# Fitting a helical minibinder to a DUF6578 protein

The target is a DUF6578 domain-containing protein from Curtobacterium, and the sequence used here may be just one domain of it. Its binding site spans helices, strands and loops, mixing aromatic side chains with acidic ones.

Target sequence: MAEADDLMKVWVPRWYLEDAGLEFAKGQNVSWLVLPANAEWYKDMLGADAPTWEIDSVASDSSKMVPISGAIGDIWAIAPKFSENPVRSAVDRWPSGASAQRLDDTSNIQNLDISIHVTGFVVEVEIDS

Starting minibinder, 94 residues: MSKKERAKEVFEEFFEKRVKKYIEEDEKLYEEGRKLYEEMANKILEEVEKGASKEELEAKVEELFEEYGKRSPLALLMPQYVMDAVRFVIKALQ

This is the structural model for those sequences.
């Protein structure tokens, strides 16, 4: 019996998205190179929803690099909390360290309530089998 | 130019081009972020001076994240930037 397709959560840094001119949307098929993410870095910010993969933004020559192909699911713009007081934003979807807002695509970043503070994205990719 | 000096240039360029623009509008955020980035970068530069391998540099960043990640929300972010910068450093030194 074939396993169901995996859903991968992939971190995409904003600096890379802008440098590479990377554009993507929910439902779009992508072919990416990813690396394992350090989950502890993300857990303090994102809790149980932390990504375990990150896009290979520097064309690394790493034996851990993995090519993936699949359809984009939810896209979450992430704004880390930078104040000594907890963020009280109505758009905070995650229980720790950051505010998150869902997008349909990357063309609307400037329209987000949190856009100035967005540092990256958690992108769900439903892996082709 | 020494490997340490080359790596320092890469860290400085990465901050200027990839980090600054996202924190510079808030002077408190900028000053704290810059200090944390520079502090972590200097610890990596010490390892470069010692001849650390690619794997050792990456492991050092993970140690820095564990050390710094509980100090403030900004410290959660700076290891990510430092890891990305270290990957550029590794590529530049090859």
């Amino acid at each position: 019996m074939a396993e169901a397709d995996d859903l991968m959560k992939v971190w995409v840094p904003r600096w890379y998205l802008e440098d590479a001119g990377l554009e993507f949307a929910k439902g779009q098929n992508v072919s990416w190179l990813v690396l394992p993410a350090n989950a502890e870095w993300y857990k303090d910010m994102l809790g149980a929803d932390a990504p375990t993969w990150e896009i290979d933004s520097v064309a690394s020559d790493s034996s851990k690099m993995v090519p993936i192909s699949g359809a984009i699911g939810d896209i979450w713009a992430i704004a880390p909390k930078f104040s000594e007081n907890p963020v009280r934003s109505a758009v905070d979807r995650w229980p720790s360290g950051a505010s998150a807002q869902r997008l349909d695509d990357t063309s609307n970043i400037q329209n987000l309530d949190i856009s100035i503070h967005v540092t990256g994205f958690v992108v769900e990719v439903e892996i082709d089998s | 130019m020494s490997k340490k000096e080359r790596a320092k240039e890469v860290f400085e360029e990465f901050f200027e081009k990839r980090v600054k623009k996202y924190i510079e509008e808030d002077e408190k955020l900028y000053e704290e972020g810059r200090k944390l980035y520079e502090e972590m970068a200097n610890k990596i530069l010490e390892e470069v001076e010692k001849g650390a391998s690619k794997e050792e540099l990456e492991a050092k960043v993970e140690e820095l994240f564990e050390e710094y990640g509980k100090r403030s929300p900004l410290a959660l972010l700076m290891p990510q930037y430092v890891m990305d910068a270290v990957r550029f450093v590794i590529k530049a030194l090859q």

All structures and effects described here come from computation, with no experiment behind them. Each candidate makes one or two swaps in the template, the best binder so far, and is judged against it.

## The faces that meet target Trp15 and Trp41

Q: What does R18V/E62Q do, with one swap in helix 1 and one in helix 3?

A: It is predicted to destabilize the complex. Binder Arg18 lies against target Trp15 and forms a salt bridge with target Asp19; valine keeps only the tryptophan contact. Binder Gln62 gains a hydrogen bond to target Asn38, but the binder shifts, and its Tyr22 loses packing on target Trp15 and a hydrogen bond to target Glu18. These losses probably outweigh the gain.

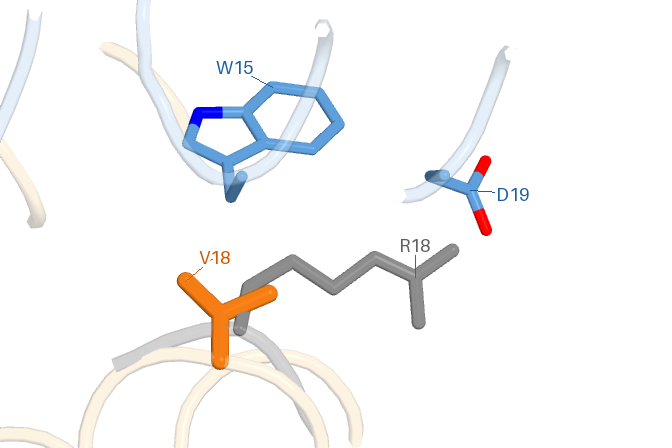
R18V beside target Trp15 and Asp19, with the old side chain gray, the new one orange and target residues blue. Dashes in these pictures mark polar contacts in a single prediction; some don't hold up in repeat predictions, and the text doesn't count them.

Q: How does F65I/Y81R, in helices 3 and 4, fare?

A: Strong destabilization is predicted, and the binder has no reliable placement. In the template, Phe65 rests on target Trp41, while Tyr81 grazes target Trp15 and Thr119. Removing either ring, or bringing in arginine's charge, could be responsible.

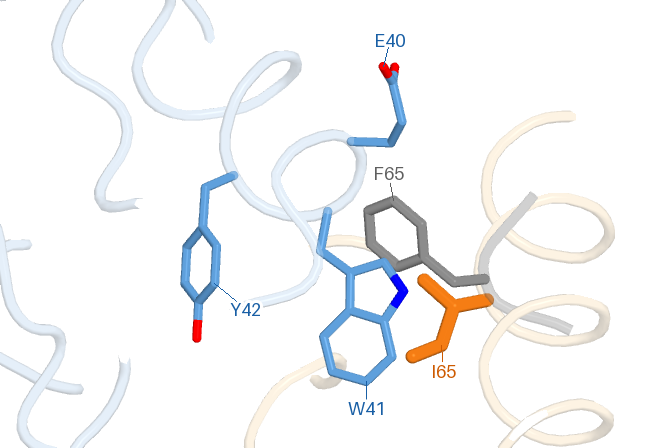
F65I laid onto the template's pose, near target Glu40, Trp41 and Tyr42.

Q: What about Q80E, in helix 4?

A: This swap alone is predicted to destabilize the complex greatly, leaving its arrangement uncertain. Binder Gln80 packs against target Trp11 and Trp41. Glutamate has nearly the same shape, so the likely cost is a negative charge shielded from water by aromatic rings.

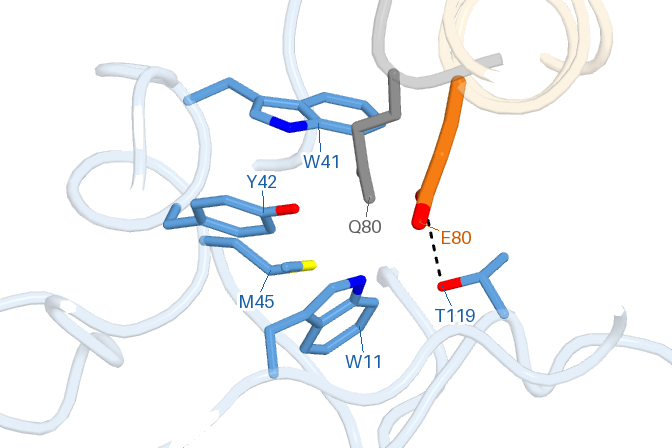
Q80E among target Trp11, Trp41, Tyr42 and Met45.

Q: And Y22Q/Q80V, which shrinks side chains in helices 1 and 4?

A: The complex is predicted to be far less stable, with no dependable pose. Binder Tyr22 covers target Arg14, Trp15 and Glu18 and hydrogen-bonds to that glutamate. Glutamine lacks its broad ring, and valine may be too short to reach the tryptophans that binder Gln80 meets. The two effects cannot be separated.

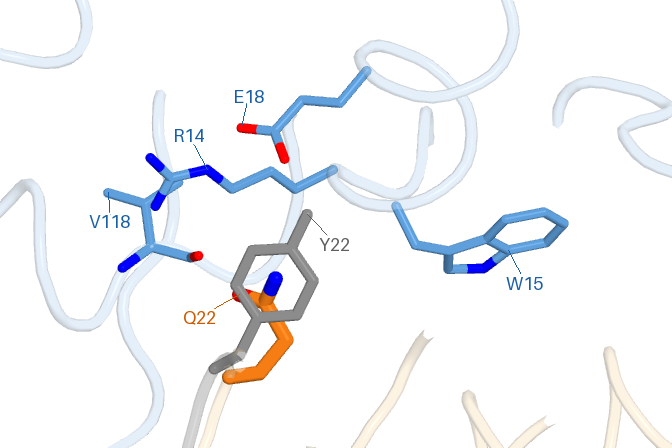
Y22Q overlaid on the template's pose, with target Arg14, Trp15 and Glu18.

## Around the rim

Q: What follows from E25R/R87Y, in the loop after helix 1 and in helix 4?

A: The pair is predicted to destabilize the complex severely, and no clear binding geometry emerges. Binder Glu25 only brushes target Ile116, whereas binder Arg87 forms a salt bridge with target Glu54 and leans on target Val58. Tyrosine cannot supply that charge, a plausible cause, though the new loop arginine may contribute.

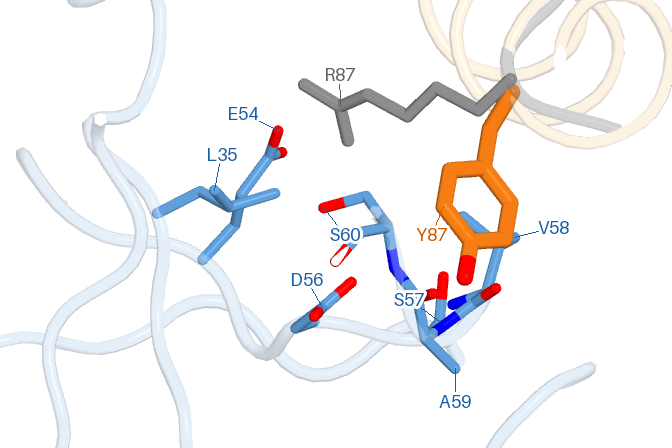
R87Y superimposed on the template's pose, near target Leu35, Glu54 and Val58.

Q: Does E62V, in helix 3, make a difference?

A: Predicted stability is essentially unchanged. Like the glutamate before it, binder Val62 scarcely reaches target Asn38. The pose moves and binder Gln80 slips off target Trp11, at no evident net cost. Position 62 seems peripheral, and the template stays.

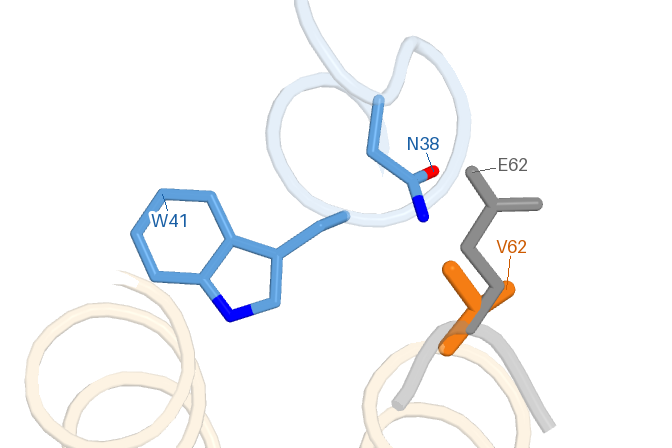
E62V next to target Asn38 and Trp41.

Q: What does the loop swap E25Y do?

A: It is predicted to stabilize the complex. Where glutamate hardly met target Ile116, binder Tyr25 packs against both Ile116 and target His117, and hydrogen-bonds to the histidine. A broad ring with a polar tip appears well suited to this mixed surface. This candidate becomes the template.

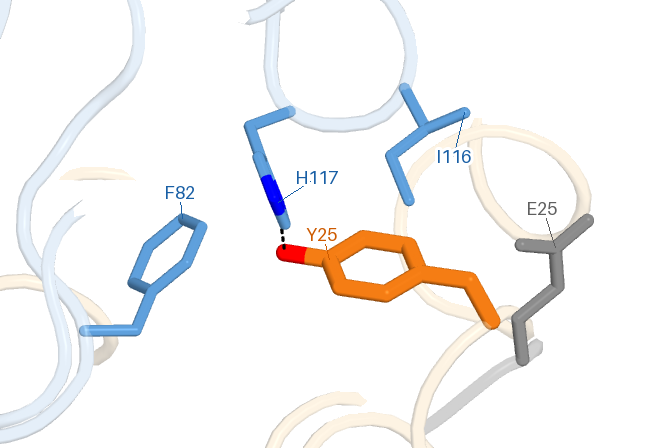
E25Y with target Phe82, Ile116 and His117.

Q: How does Y22W/Y25M, replacing two nearby tyrosines, turn out?

A: A large predicted destabilization results, with no trustworthy pose. Binder Tyr22 hydrogen-bonds to target Glu18, and binder Tyr25 to target His117. Neither replacement has a hydroxyl, and tryptophan may crowd target Arg14 and Trp15. Either swap could account for the drop.

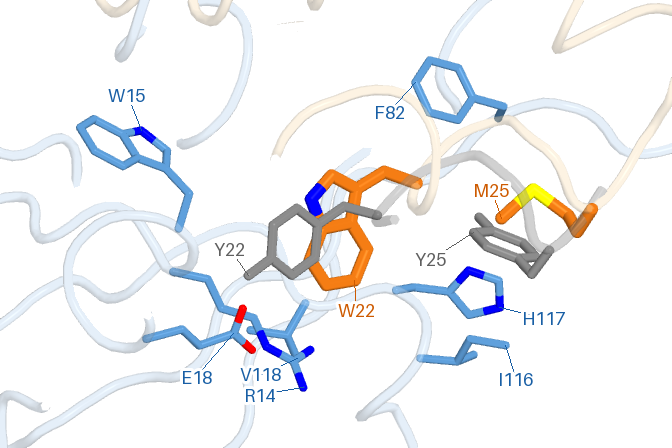
Y22W/Y25M near target Arg14, Trp15, Glu18, Ile116 and His117.

## Near target Trp41, Glu54 and Asp19

Q: What happens with F65M/R87H, across helices 3 and 4?

A: The complex is predicted to lose much of its stability, and the binder's position becomes unclear. Binder Phe65 sits against target Glu40 and Trp41 in this template, and methionine offers no flat ring there. Histidine, short and mostly neutral, is unlikely to preserve binder Arg87's salt bridge with target Glu54. Neither swap is isolated.

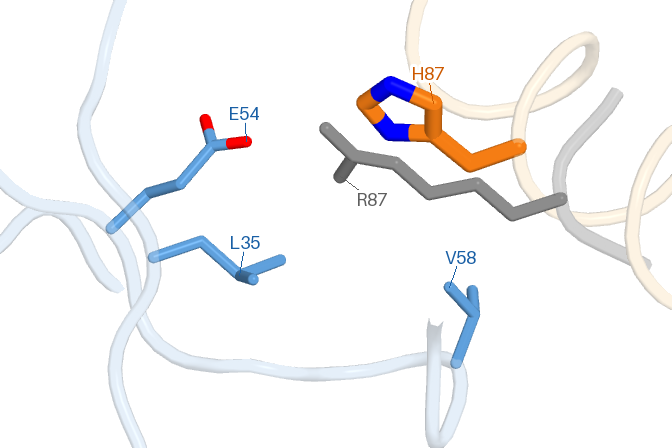
R87H beside target Leu35, Glu54 and Val58.

Q: What about R18K, which exchanges one positive side chain for another in helix 1?

A: It is predicted to destabilize the complex sharply, with no convincing pose. Binder Arg18 both packs on target Trp15 and pairs with target Asp19. Charge alone seems insufficient: arginine's flat guanidinium group can lie against a ring while donating hydrogen bonds, which lysine and valine cannot readily imitate.

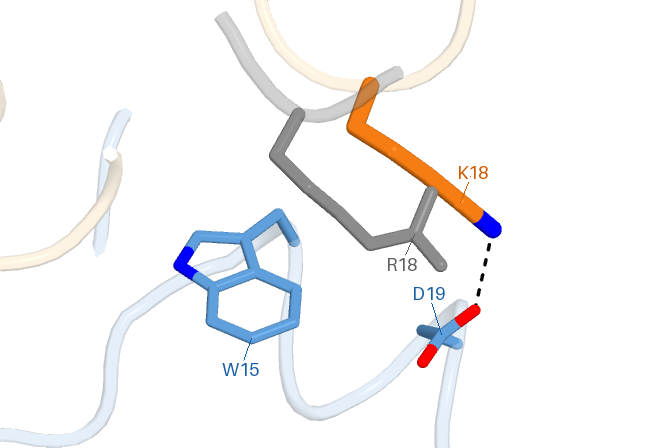
R18K with target Trp15 and Asp19.

Q: How does M83Q, in helix 4, compare?

A: The prediction is a more stable complex. Binder Met83 packs on target Trp41, while glutamine only skims target Glu54. The pose shifts, and binder Phe65 leaves target Glu40. These contacts do not explain the gain, although the new seating may matter. Gln83 joins Tyr25 in the template.

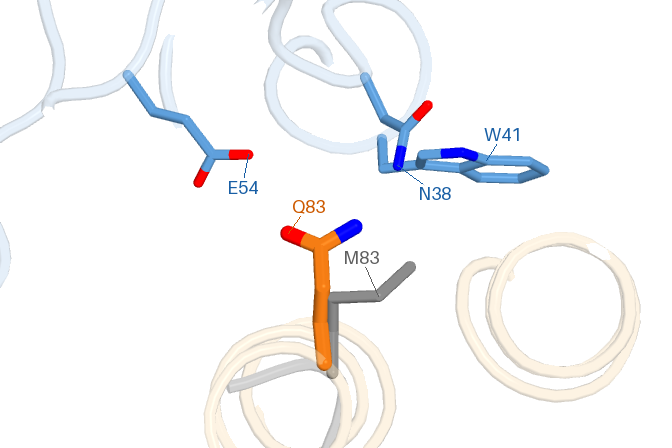
M83Q among target Asn38, Trp41 and Glu54.

Q: What comes of a larger ring in helix 3, F65W?

A: It is predicted to destabilize the complex considerably. Binder residue 65 still meets target Trp41, but the pose moves: binder Leu76 reaches target Pro95, while binder Lys54 loses its hydrogen bond to the backbone of target Asp61. The extra bulk may push the binder out of its preferred position.

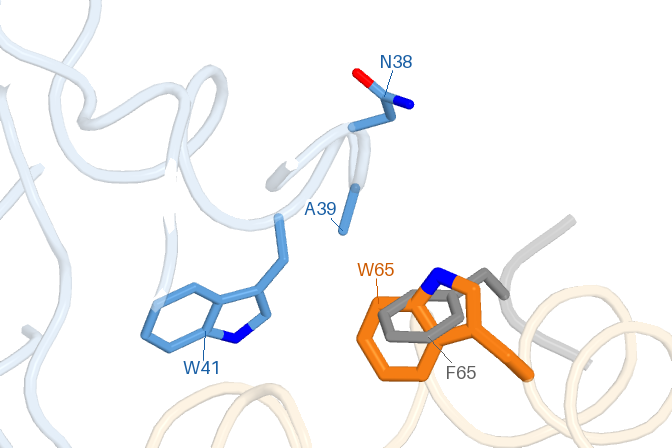
F65W near target Asn38, Ala39 and Trp41.

## Along helix 4

Q: What is the effect of P73I/Q80M, both in helix 4?

A: Together they are predicted to stabilize the complex. Binder Pro73 barely reaches target Lys81 and Phe82, but isoleucine nestles against target Met45, Pro80, Phe82 and Gly97. Binder Gln80, by now only grazing target Trp11 and Tyr42, gives way to a methionine that packs on both and on target Met45. Each appears to fill nonpolar space, so neither gets sole credit. Both enter the template.

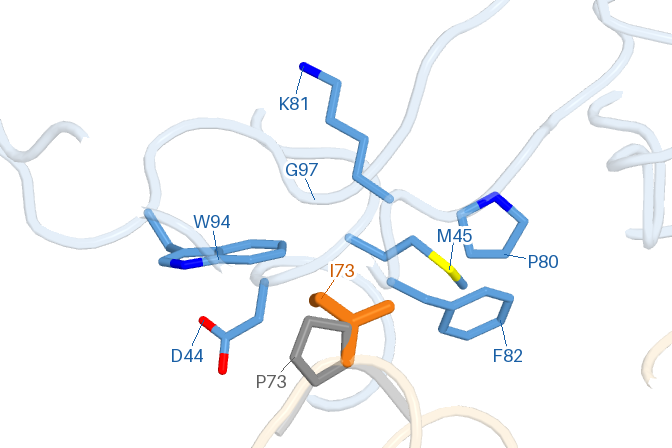
P73I with target Met45, Pro80, Lys81, Phe82 and Gly97.

Q: Between those positions, what does L76F do?

A: Destabilization is predicted. Binder Leu76 touches target Asp44 and Met45, and phenylalanine adds target Trp41 and Pro95. However, the pose shifts, separating binder Ile73 from target Gly97 and binder Met80 from target Met45. Binder Asp84 also moves away from the like-charged target Glu54, but the ring seems to cost its neighbours more than it brings.

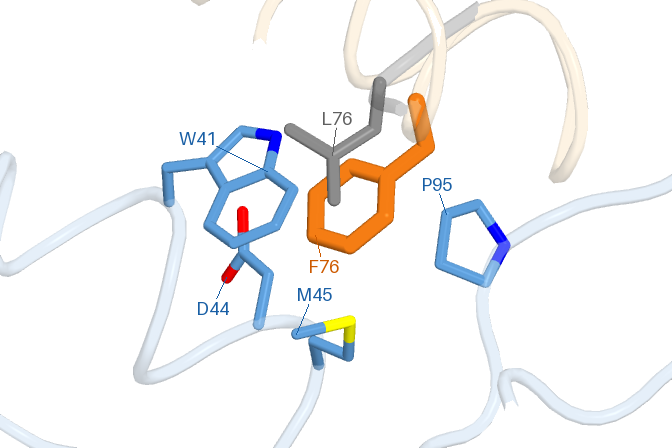
L76F against target Trp41, Asp44, Met45 and Pro95.

Q: How does F65K/M80H, making two nonpolar positions polar, fare?

A: This candidate is predicted to make the complex less stable. Binder Lys65 keeps contact with target Trp41, and the backbone of binder Leu76 gains a hydrogen bond to it. Binder His80 meets target Trp41 and Tyr42 but gives up methionine's packing on target Trp11 and Met45. Poorer nonpolar filling is a likely cause, though lysine may share the blame.

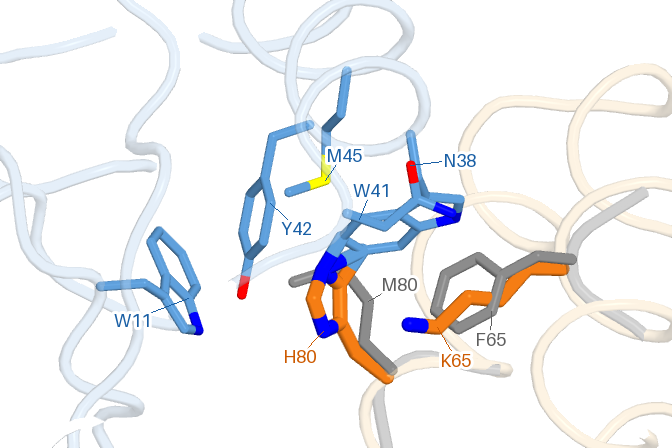
F65K/M80H around target Trp11, Trp41, Tyr42 and Met45.

Q: What happens when two helix 4 swaps are combined as L76F/D84T?

A: They are predicted to destabilize the complex heavily. Binder Phe76 again adds target Trp41 to its contacts with target Asp44 and Met45. Threonine escapes binder Asp84's possible repulsion from target Glu54 and still touches target Trp15, but the hydrogen bond to that tryptophan disappears, as does binder Tyr81's packing on it. The drop exceeds that of L76F alone, suggesting the hydrogen bond matters more than the repulsion.

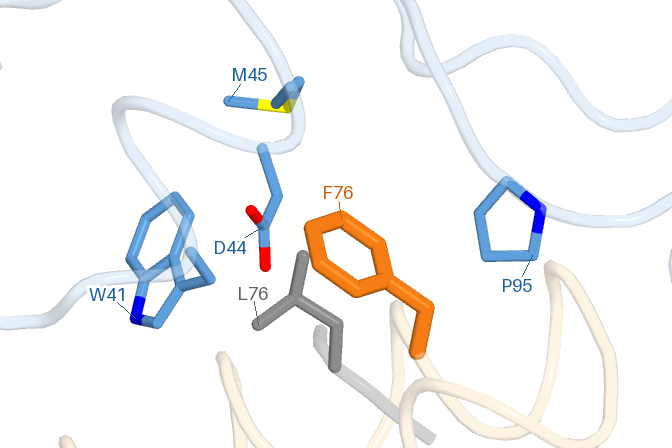
L76F in this candidate, with target Trp41, Asp44, Met45 and Pro95.

Q: And F88E, toward the end of helix 4?

A: A much less stable complex is predicted, without a well-defined pose. Binder Phe88 lies against target Trp15 and Val58. Glutamate replaces that nonpolar ring with a charge, probably a poor match for both neighbours.

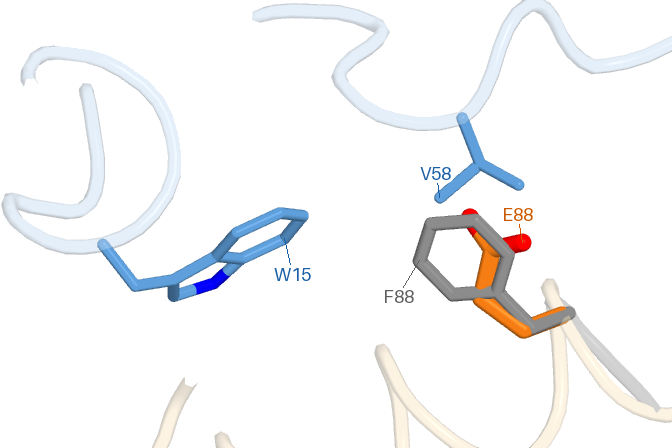
F88E placed onto the template's pose, beside target Trp15 and Val58.

## The whole interface

The best design carries E25Y/P73I/Q80M/M83Q. It is predicted to form a far more stable complex than the starting binder, with a confidently modelled interface.

Final sequence: MSKKERAKEVFEEFFEKRVKKYIEYDEKLYEEGRKLYEEMANKILEEVEKGASKEELEAKVEELFEEYGKRSILALLMPMYVQDAVRFVIKALQ

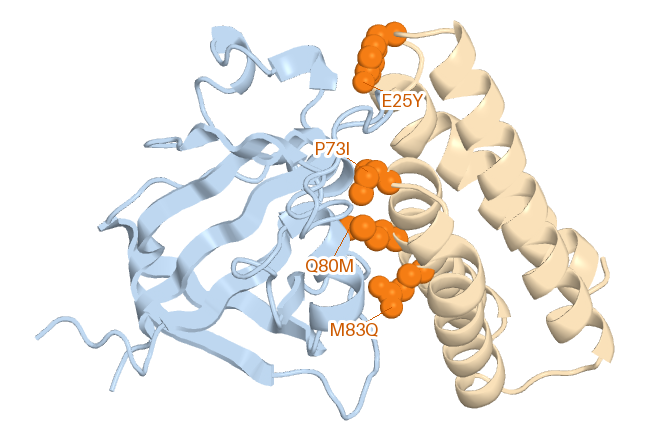
The final complex, with the target pale blue, the binder pale orange and side chains that differ from the start as orange spheres.

The predictions favor a binder that surrounds target Trp15, using Phe14, Arg18, Tyr22, Tyr81, Asp84 and Phe88. Binder position 18 prefers arginine, which also pairs with target Asp19; position 88 suits a nonpolar ring; and position 84 appears to need its hydrogen bond. At the rim, binder Tyr25 offers both packing and a hydrogen bond to target His117. Binder Tyr22 and Arg87, partners of target Glu18 and Glu54, are worth keeping, though they were changed only alongside other swaps.

On the nonpolar surface around target Trp11, Met45 and Phe82, the models favor binder Ile73 and Met80 together, with leucine between them at 76. Binder Phe65 remains the preferred partner for target Trp41. Glutamine beats methionine at binder position 83 for unclear reasons, and position 62 tolerates valine.

The predictions argue against negative charge at binder positions 80 and 88, lysine at 18, and larger rings at 65 and 76, where added bulk appears to disturb contacts elsewhere.